Biochemist: The target is the UPF0102 protein ACU52_00720 from Prevotellaceae: MAEHNNIGRWGEQKAAEYLEQHGFRIIWRDWRDGHRDIDIVAIDADCLVVVEVKTRRNADFMAPEQAVDARKIRNLSLAAAKFVRANNIEMPVRFDIVSVTGVPGGPCEINHIEDAFLPLSY

The binder is a nanobody, starting from: QVQLVESGGGLVQPGGRLRLSCAASGFISGIFVYQWYRQSPGTERELVAAILVRTDKTDYGDSVKGRFTISRDNAKTTVYLEMNSLKPEDTATYYCSAVRGPEPYWGRGTQVTVSS

Modelled complex:
Amino acid sequence: MAEHNNIGRWGEQKAAEYLEQHGFRIIWRDWRDGHRDIDIVAIDADCLVVVEVKTRRNADFMAPEQAVDARKIRNLSLAAAKFVRANNIEMPVRFDIVSVTGVPGGPCEINHIEDAFLPLSY
Amino acid sequence: QVQLVESGGGLVQPGGRLRLSCAASGFISGIFVYQWYRQSPGTERELVAAILVRTDKTDYGDSVKGRFTISRDNAKTTVYLEMNSLKPEDTATYYCSAVRGPEPYWGRGTQVTVSS
């Protein structure tokens, strides 16, 4: 099915492949909790890693994840806390950003920012 | 220790169906997710499906969504993967996995071959 959101789905697949290649264990993709979504939940070393995937057709002048939206941070923190509580997970939680630049069939560049922002207190 | 034993793999024609089983035994308290992974030679492992222990919510990889179904038995000791509309690209070794902490438990895998 060809939809205008295909590049976003492609980017999430590329992020998942990158993470597996770099020793991450993917736990869940596209976690939905009402109005709060998590793109990828993974494990790296001793941490549960909540991954936000950003997909762009090309790089631009603006630094990609430097100005992280406070509303997004709050929503991800709340979604992560609920996921952890609902499943009795005892691992510490970390928030990463994976930026995927490219299009299907063309060059693909991945920029992985570990520990990209601090969670809200929980 | 947790032991996972997969079964149900085999040779099937394109368009066919198979049901994989994963029997979990040992100290399974605290496991929060069971997963099916697959791997073809020369590729990285790929998450196929996942099921959360507390809610039975399910998750699927894009390439199998709508064709595969993960479930658990009533006794909660067996995890299933129902595979329908099988394609040659589904050919792989399928592994059952269980996660409690950062170190996963893996089964030995079962081979699925889709060939005309």

Where does it sit?

Structural biologist: Along the target's strand residues Arg25 to Arg29 and nearby Trp31, and against a helix and loop bearing Phe83, Asn87, Ile89 and Met91. Numbering is sequential along each chain, not by an antibody scheme. Every structure and effect on binding here is a computed prediction, not a measurement.

Biochemist: Is the binder mutant Ala50→Phe with Asp59→Met favourable or unfavourable for binding?

Structural biologist: Strongly unfavourable, by prediction. In CDR2, Ala50 rests against target Trp28, and Phe50 also reaches Ile27. Met59 stays against target Trp28 and Arg29 but loses the hydrogen bond to the Arg29 backbone. Binder Gln35 and Tyr37 also let go of target Arg25. The mutations' effects can't be separated here, and the starting design stays.

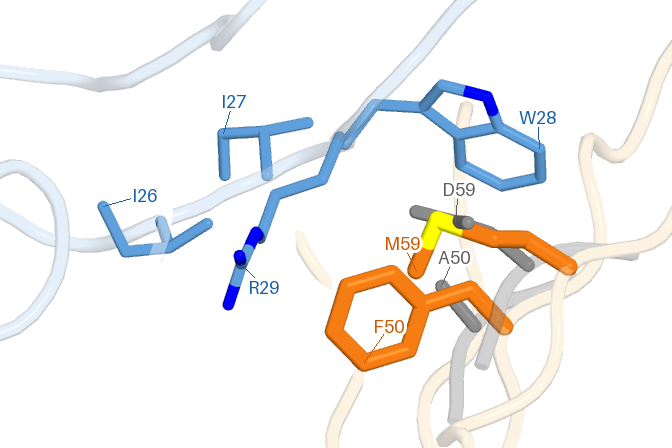
Ala50→Phe and Asp59→Met by target Ile27, Trp28 and Arg29, with old side chains gray, new ones orange and target residues blue. Throughout, dashed lines are the polar contacts of just the one model drawn; some don't hold up in repeat predictions, and the text doesn't count them.

Biochemist: Should Ala98→Leu be considered a gain-of-binding mutant?

Structural biologist: No, it is predicted to lose binding. Ala98 in CDR3 only grazes target Arg25. Leu98 makes a backbone hydrogen bond to it, but framework Tyr37 stops packing there. The larger side chain may disturb the fit around that arginine.

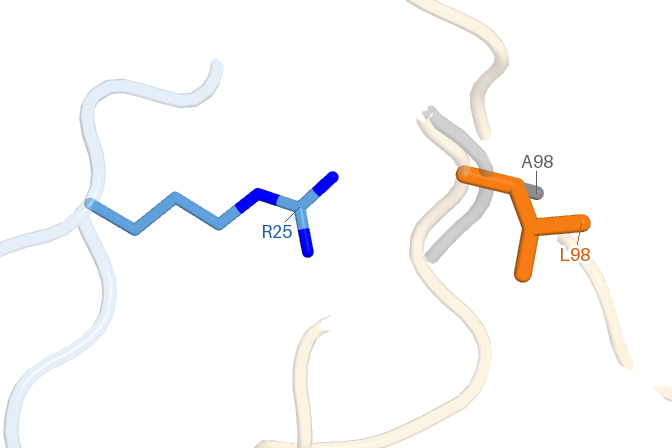
Ala98→Leu beside target Arg25.

Biochemist: Any binding benefit from Pro104→Ala?

Structural biologist: Yes, a predicted benefit, and it becomes the running best. Pro104 in CDR3 lies against target Arg25, which alanine only brushes, so that contact doesn't explain it. Elsewhere, binder Asp62 gains a salt bridge with target Arg9, and binder Arg54 meets target Asn88. Removing the rigid proline may let the nanobody settle differently.

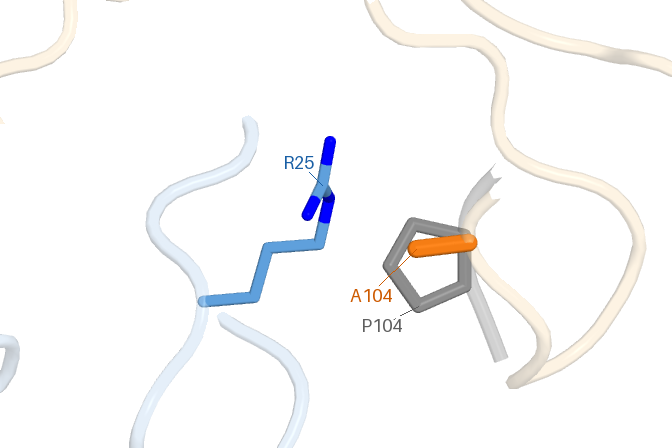
Pro104→Ala beside target Arg25.

Biochemist: Does combining Arg54→Ser, Lys57→Arg and Asp59→Ala raise binding?

Structural biologist: It doesn't; predicted binding is about flat, so these CDR2 mutations aren't kept. Ser54 retains the hydrogen bond to the target's Ala86 backbone and swaps packing on Asn87 and Asn88 for a bond to Asn87. Arg57, like lysine, lies against target Trp28 and Trp31, and adds a bond to the Arg32 backbone. Ala59 loses the bond to target Arg29. Gains and losses may cancel.

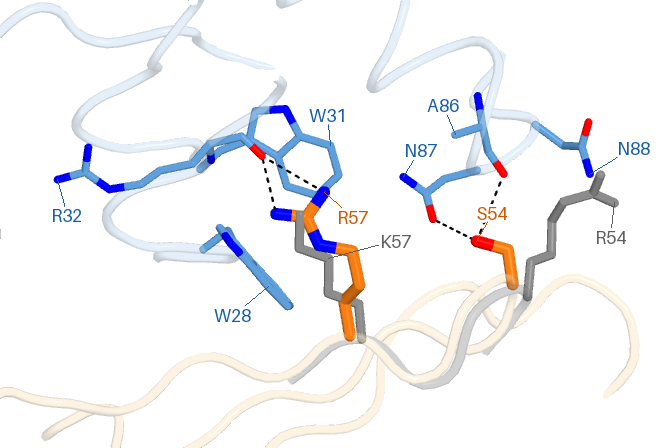
Lys57→Arg and Arg54→Ser near target Trp28, Trp31, Arg32, Ala86 and Asn87.

Biochemist: Is Arg54→Phe with Lys57→Gln favourable or unfavourable?

Structural biologist: Favourable in the prediction, and both join Ala104 in the running best. Phe54 gives up the bond to target Ala86 but still lies against Asn87 and Asn88, whose flat amides can suit a ring. Gln57 stays on target Trp28 and hydrogen-bonds to Trp31, where lysine only packs. Binder Leu52 also shifts from target Trp31 to Phe83. Either mutation could be responsible.

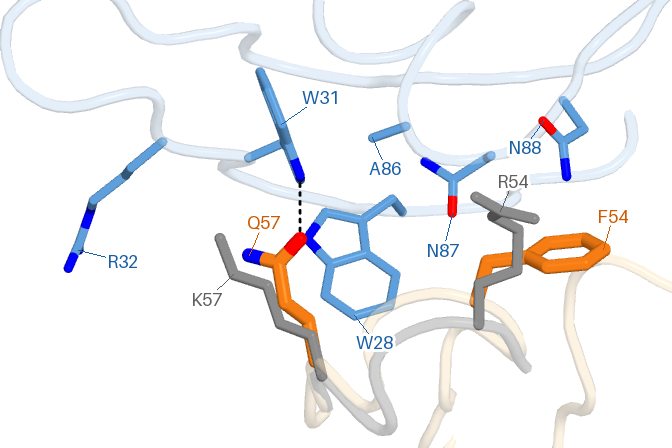
Arg54→Phe and Lys57→Gln near target Trp28, Trp31, Asn87 and Asn88.

Biochemist: Do Phe32→Met, Val99→Ile and Pro102→Thr make a gain-of-binding mutant?

Structural biologist: No, a large loss is predicted. In CDR1, Phe32 covers target Ile89 and Met91; methionine leaves Met91 and picks up Ile27 and Ile43. In CDR3, Ile99 loosens valine's contact with target Ile27, while Thr102 adds Ile43. Binder Tyr37 loses its hydrogen bond to the target's Ile26 backbone, suggesting that the new shapes unsettle the fit along the strand.

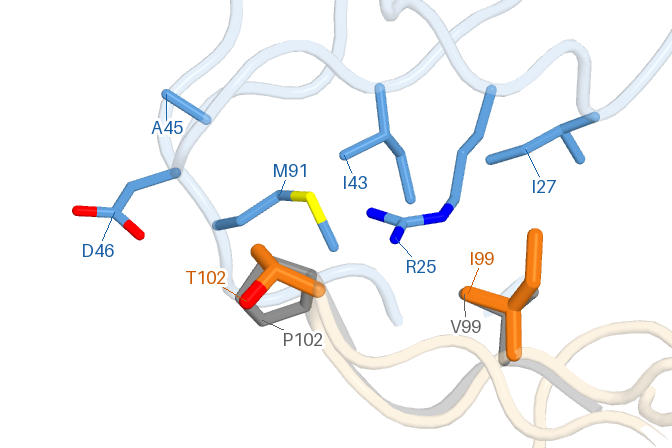
Pro102→Thr and Val99→Ile near target Ile27, Ile43, Asp46 and Met91.

Biochemist: Any benefit from Ala50→Phe alone?

Structural biologist: None. It's a severe predicted liability. Alanine sits against target Trp28, whereas the mutant can't be placed reliably on the target, so its contacts are unknown. Probably there is no room for a ring, which also fits the earlier mutant carrying Phe50.

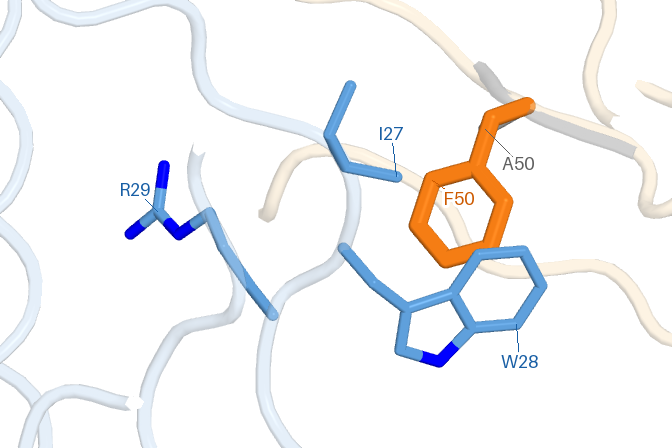
Ala50→Phe laid onto the earlier design's pose, by target Ile27, Trp28 and Arg29.

Biochemist: Does Leu52→Gln raise binding?

Structural biologist: It doesn't; it sharply lowers predicted binding. Leu52 in CDR2 touches target Trp28, Phe83 and Asn87. Glutamine keeps Trp28 and hydrogen-bonds to Asn87, but loses Phe83. A polar amide seems a poor substitute for a hydrophobic side chain between aromatic rings, even with an added bond.

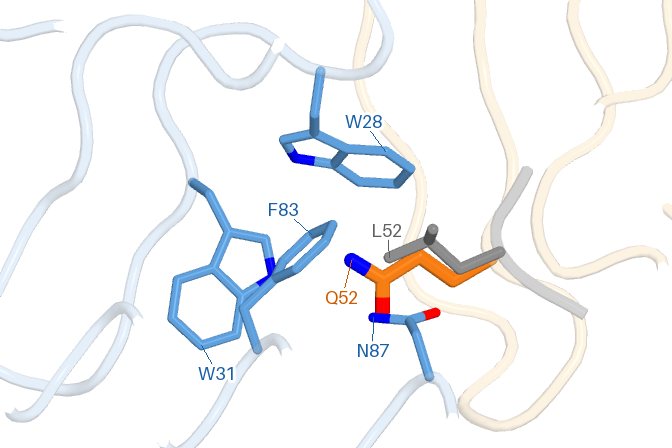
Leu52→Gln among target Trp28, Trp31, Phe83 and Asn87.

Biochemist: Are Phe32→Met, Gln35→Phe and Pro102→Ile together favourable or unfavourable?

Structural biologist: Very unfavourable, as modelled. Gln35 in CDR1 hydrogen-bonds to the backbone of target Ile26 and Ile27; a phenyl ring cannot, and merely leans on Ile27. Met32 loses target Met91, as does Ile102, despite gaining Ile43 and a backbone bond to Arg25. Binder Tyr37 and Asp59 lose their bonds to the strand too. That loosening is a plausible cause, though no mutation is isolated.

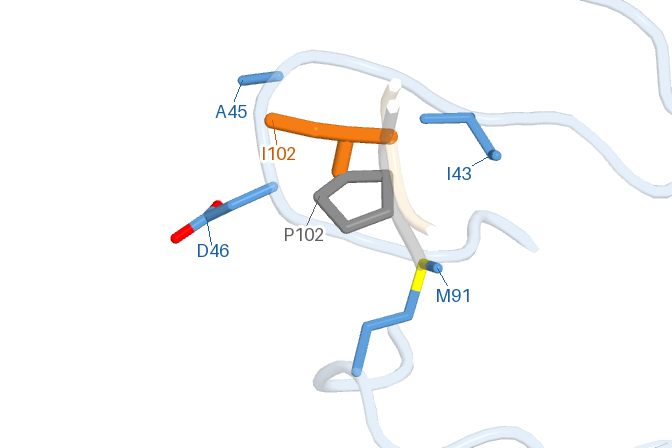
Pro102→Ile near target Ile43, Ala45, Asp46 and Met91.

Biochemist: Should Val33→Leu, Phe54→Arg and Gln57→Arg count as a gain of binding?

Structural biologist: No, predicted binding drops. In CDR1, Leu33 adds target Trp28 to valine's contact with Ile27. Arg54 still meets target Asn87 and Asn88, and Arg57 trades the hydrogen bond to target Trp31 for packing and a bond to the Arg32 backbone. Undoing the earlier Phe54 and Gln57 pairing may be the cost, though binder Val99 also slips off target Ile27.

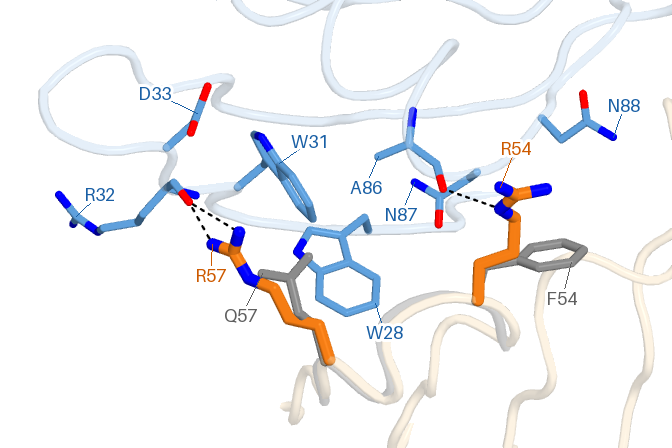
Gln57→Arg and Phe54→Arg near target Trp28, Trp31, Arg32, Asn87 and Asn88.

Biochemist: Any binding benefit from Phe32→Asn, Leu52→Phe and Gly101→Ser?

Structural biologist: None; the set is a major predicted liability. No dependable arrangement emerges, so I can only reason from the old contacts. Asn32 removes a hydrophobic partner for target Ile89 and Met91, Phe52 may crowd target Trp28 and Phe83, and Ser101 adds a side chain where CDR3 skims target Ile43 and Met91.

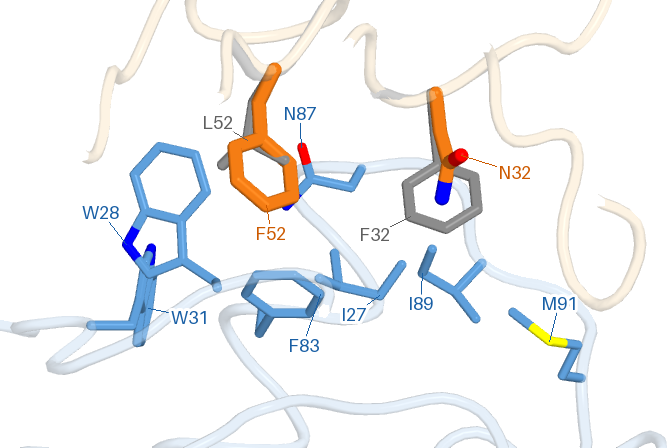
Phe32→Asn and Leu52→Phe laid onto the earlier design's pose, by target Trp28, Phe83, Ile89 and Met91.

Biochemist: Does Gly101→Pro raise binding?

Structural biologist: No, it lowers computed binding. Proline presses against target Met91, which glycine hardly reaches, but binder Phe32 and Pro102 both lose that methionine, and binder Val99 moves from target Ile27 to Arg25. Stiffening CDR3 here may gain a contact by displacing its neighbours.

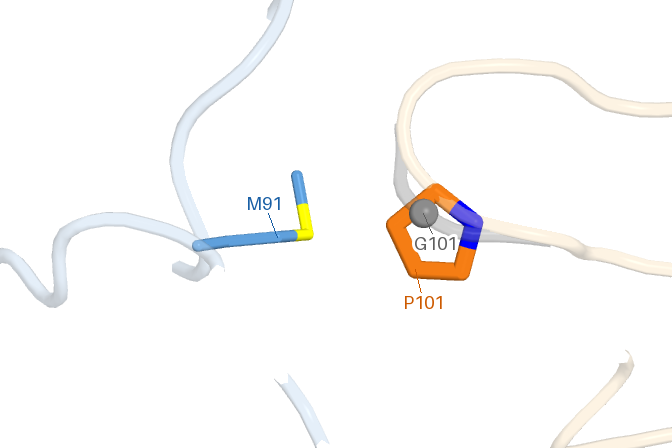
Gly101→Pro beside target Met91.

Biochemist: Is Val99→Tyr with Pro102→Ile favourable or unfavourable?

Structural biologist: Markedly unfavourable, by prediction. Tyr99 extends from target Ile27 to Arg25 and Ile43, and Ile102 keeps proline's contacts with target Asp46 and Met91. Binder Ala104 comes away from target Arg25, but the contacts don't explain so large a drop. Extra bulk or the missing proline may distort the loop.

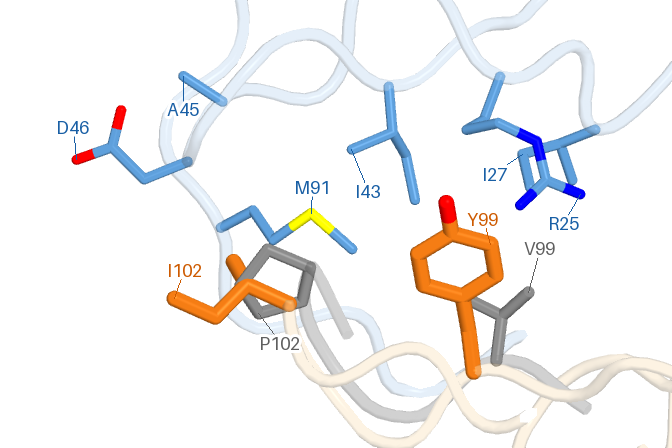
Pro102→Ile and Val99→Tyr near target Arg25, Ile27, Ile43, Asp46 and Met91.

Biochemist: Is Leu52→Trp with Phe54→Trp a gain-of-binding mutant?

Structural biologist: No, it is expected to lose binding heavily. Trp52 keeps target Trp28 and Phe83 but exchanges Asn87 for Ile27, while Trp54 touches the same asparagines as phenylalanine. Binder Gln35 loses its bond to target Ile26, binder Val33 leaves target Ile27, and binder Gln57 leaves target Trp28. That suggests crowding, though either tryptophan could contribute.

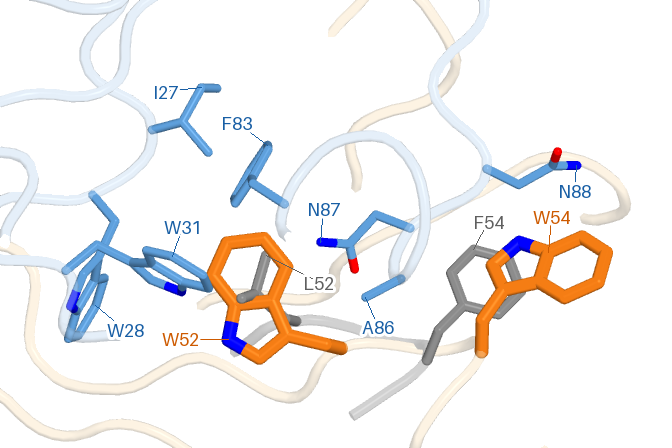
Leu52→Trp and Phe54→Trp near target Ile27, Trp28, Phe83, Asn87 and Asn88.

Biochemist: Any benefit from Phe54→Tyr, Asp59→Arg and Val99→Thr?

Structural biologist: Yes, predicted binding improves, and all three enter the running best. Tyr54 keeps a ring against target Asn87 and Asn88. Arg59 retains aspartate's contact with target Trp28 and bond to the Arg29 backbone, and also bonds to the Asp30 backbone. Thr99 exchanges packing on target Ile27 for a hydrogen bond to Arg25. Arginine's reach and threonine's hydroxyl may both help, but the credit belongs to the set.

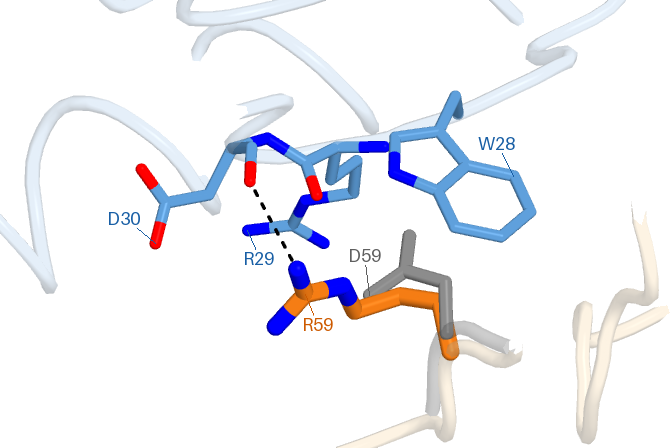
Asp59→Arg beside target Trp28, Arg29 and Asp30.

Biochemist: Does combining Gln35→Glu, Ala50→Ser and Gly101→Thr raise binding?

Structural biologist: It doesn't; modelled binding falls steeply. Glu35 loses the bonds to the backbone of target Ile26 and Ile27, plausibly because it lacks glutamine's hydrogen-bond donor, and binder Tyr37 loses its bond as well. Ser50 still touches target Trp28, while Thr101 meets target Met91 and binder Phe32 leaves it. Any of the three could contribute.

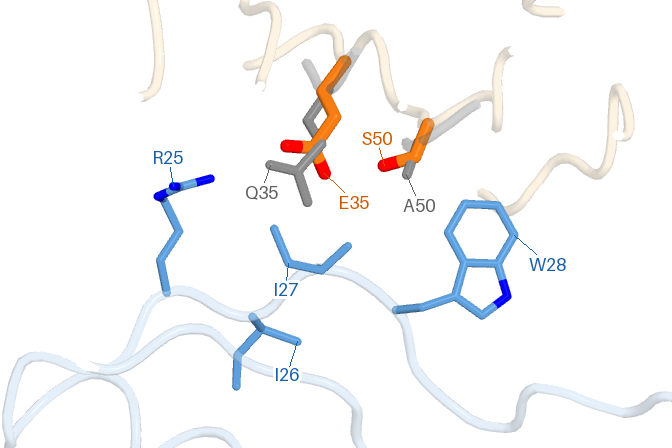
Gln35→Glu and Ala50→Ser along target Arg25, Ile26, Ile27 and Trp28.

Biochemist: Which design is best overall?

Structural biologist: The one carrying Arg54→Tyr, Lys57→Gln, Asp59→Arg, Val99→Thr and Pro104→Ala. Its predicted binding is far better than the starting design's, and its interface is modelled with confidence: QVQLVESGGGLVQPGGRLRLSCAASGFISGIFVYQWYRQSPGTERELVAAILVYTDQTRYGDSVKGRFTISRDNAKTTVYLEMNSLKPEDTATYYCSATRGPEAYWGRGTQVTVSS

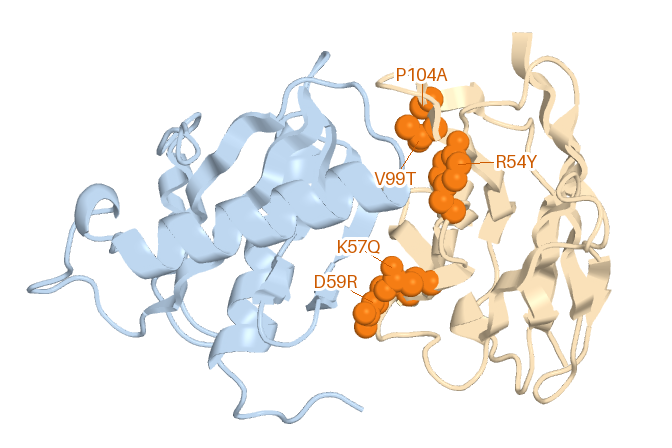
The final complex, with the target pale blue, the binder pale orange and side chains that differ from the start as orange spheres.

Biochemist: So what does this target want from a binder?

Structural biologist: The predictions favour hydrogen bonds to its exposed backbone: binder Gln35 and Tyr37 at target Ile26 and Ile27, and binder Arg59 at target Arg29 and Asp30. Around target Trp28, they favour a small residue at binder position 50 and a medium hydrophobic one at 52. Single mutations argue against a ring at the first and a polar amide at the second.

From combined mutations, they favour phenylalanine or tyrosine at 54 against target Asn87 and Asn88, glutamine at 57 bonding to target Trp31, and threonine at 99 bonding to target Arg25. They also favour keeping binder Phe32 and Pro102 against target Met91, with small residues at 98, 101 and 104 in CDR3.

Avoid extra bulk in that loop, large rings at 50 or 52, and replacing binder Gln35. In these predictions, a new contact seldom pays if the binder loses its hold on the target's backbone.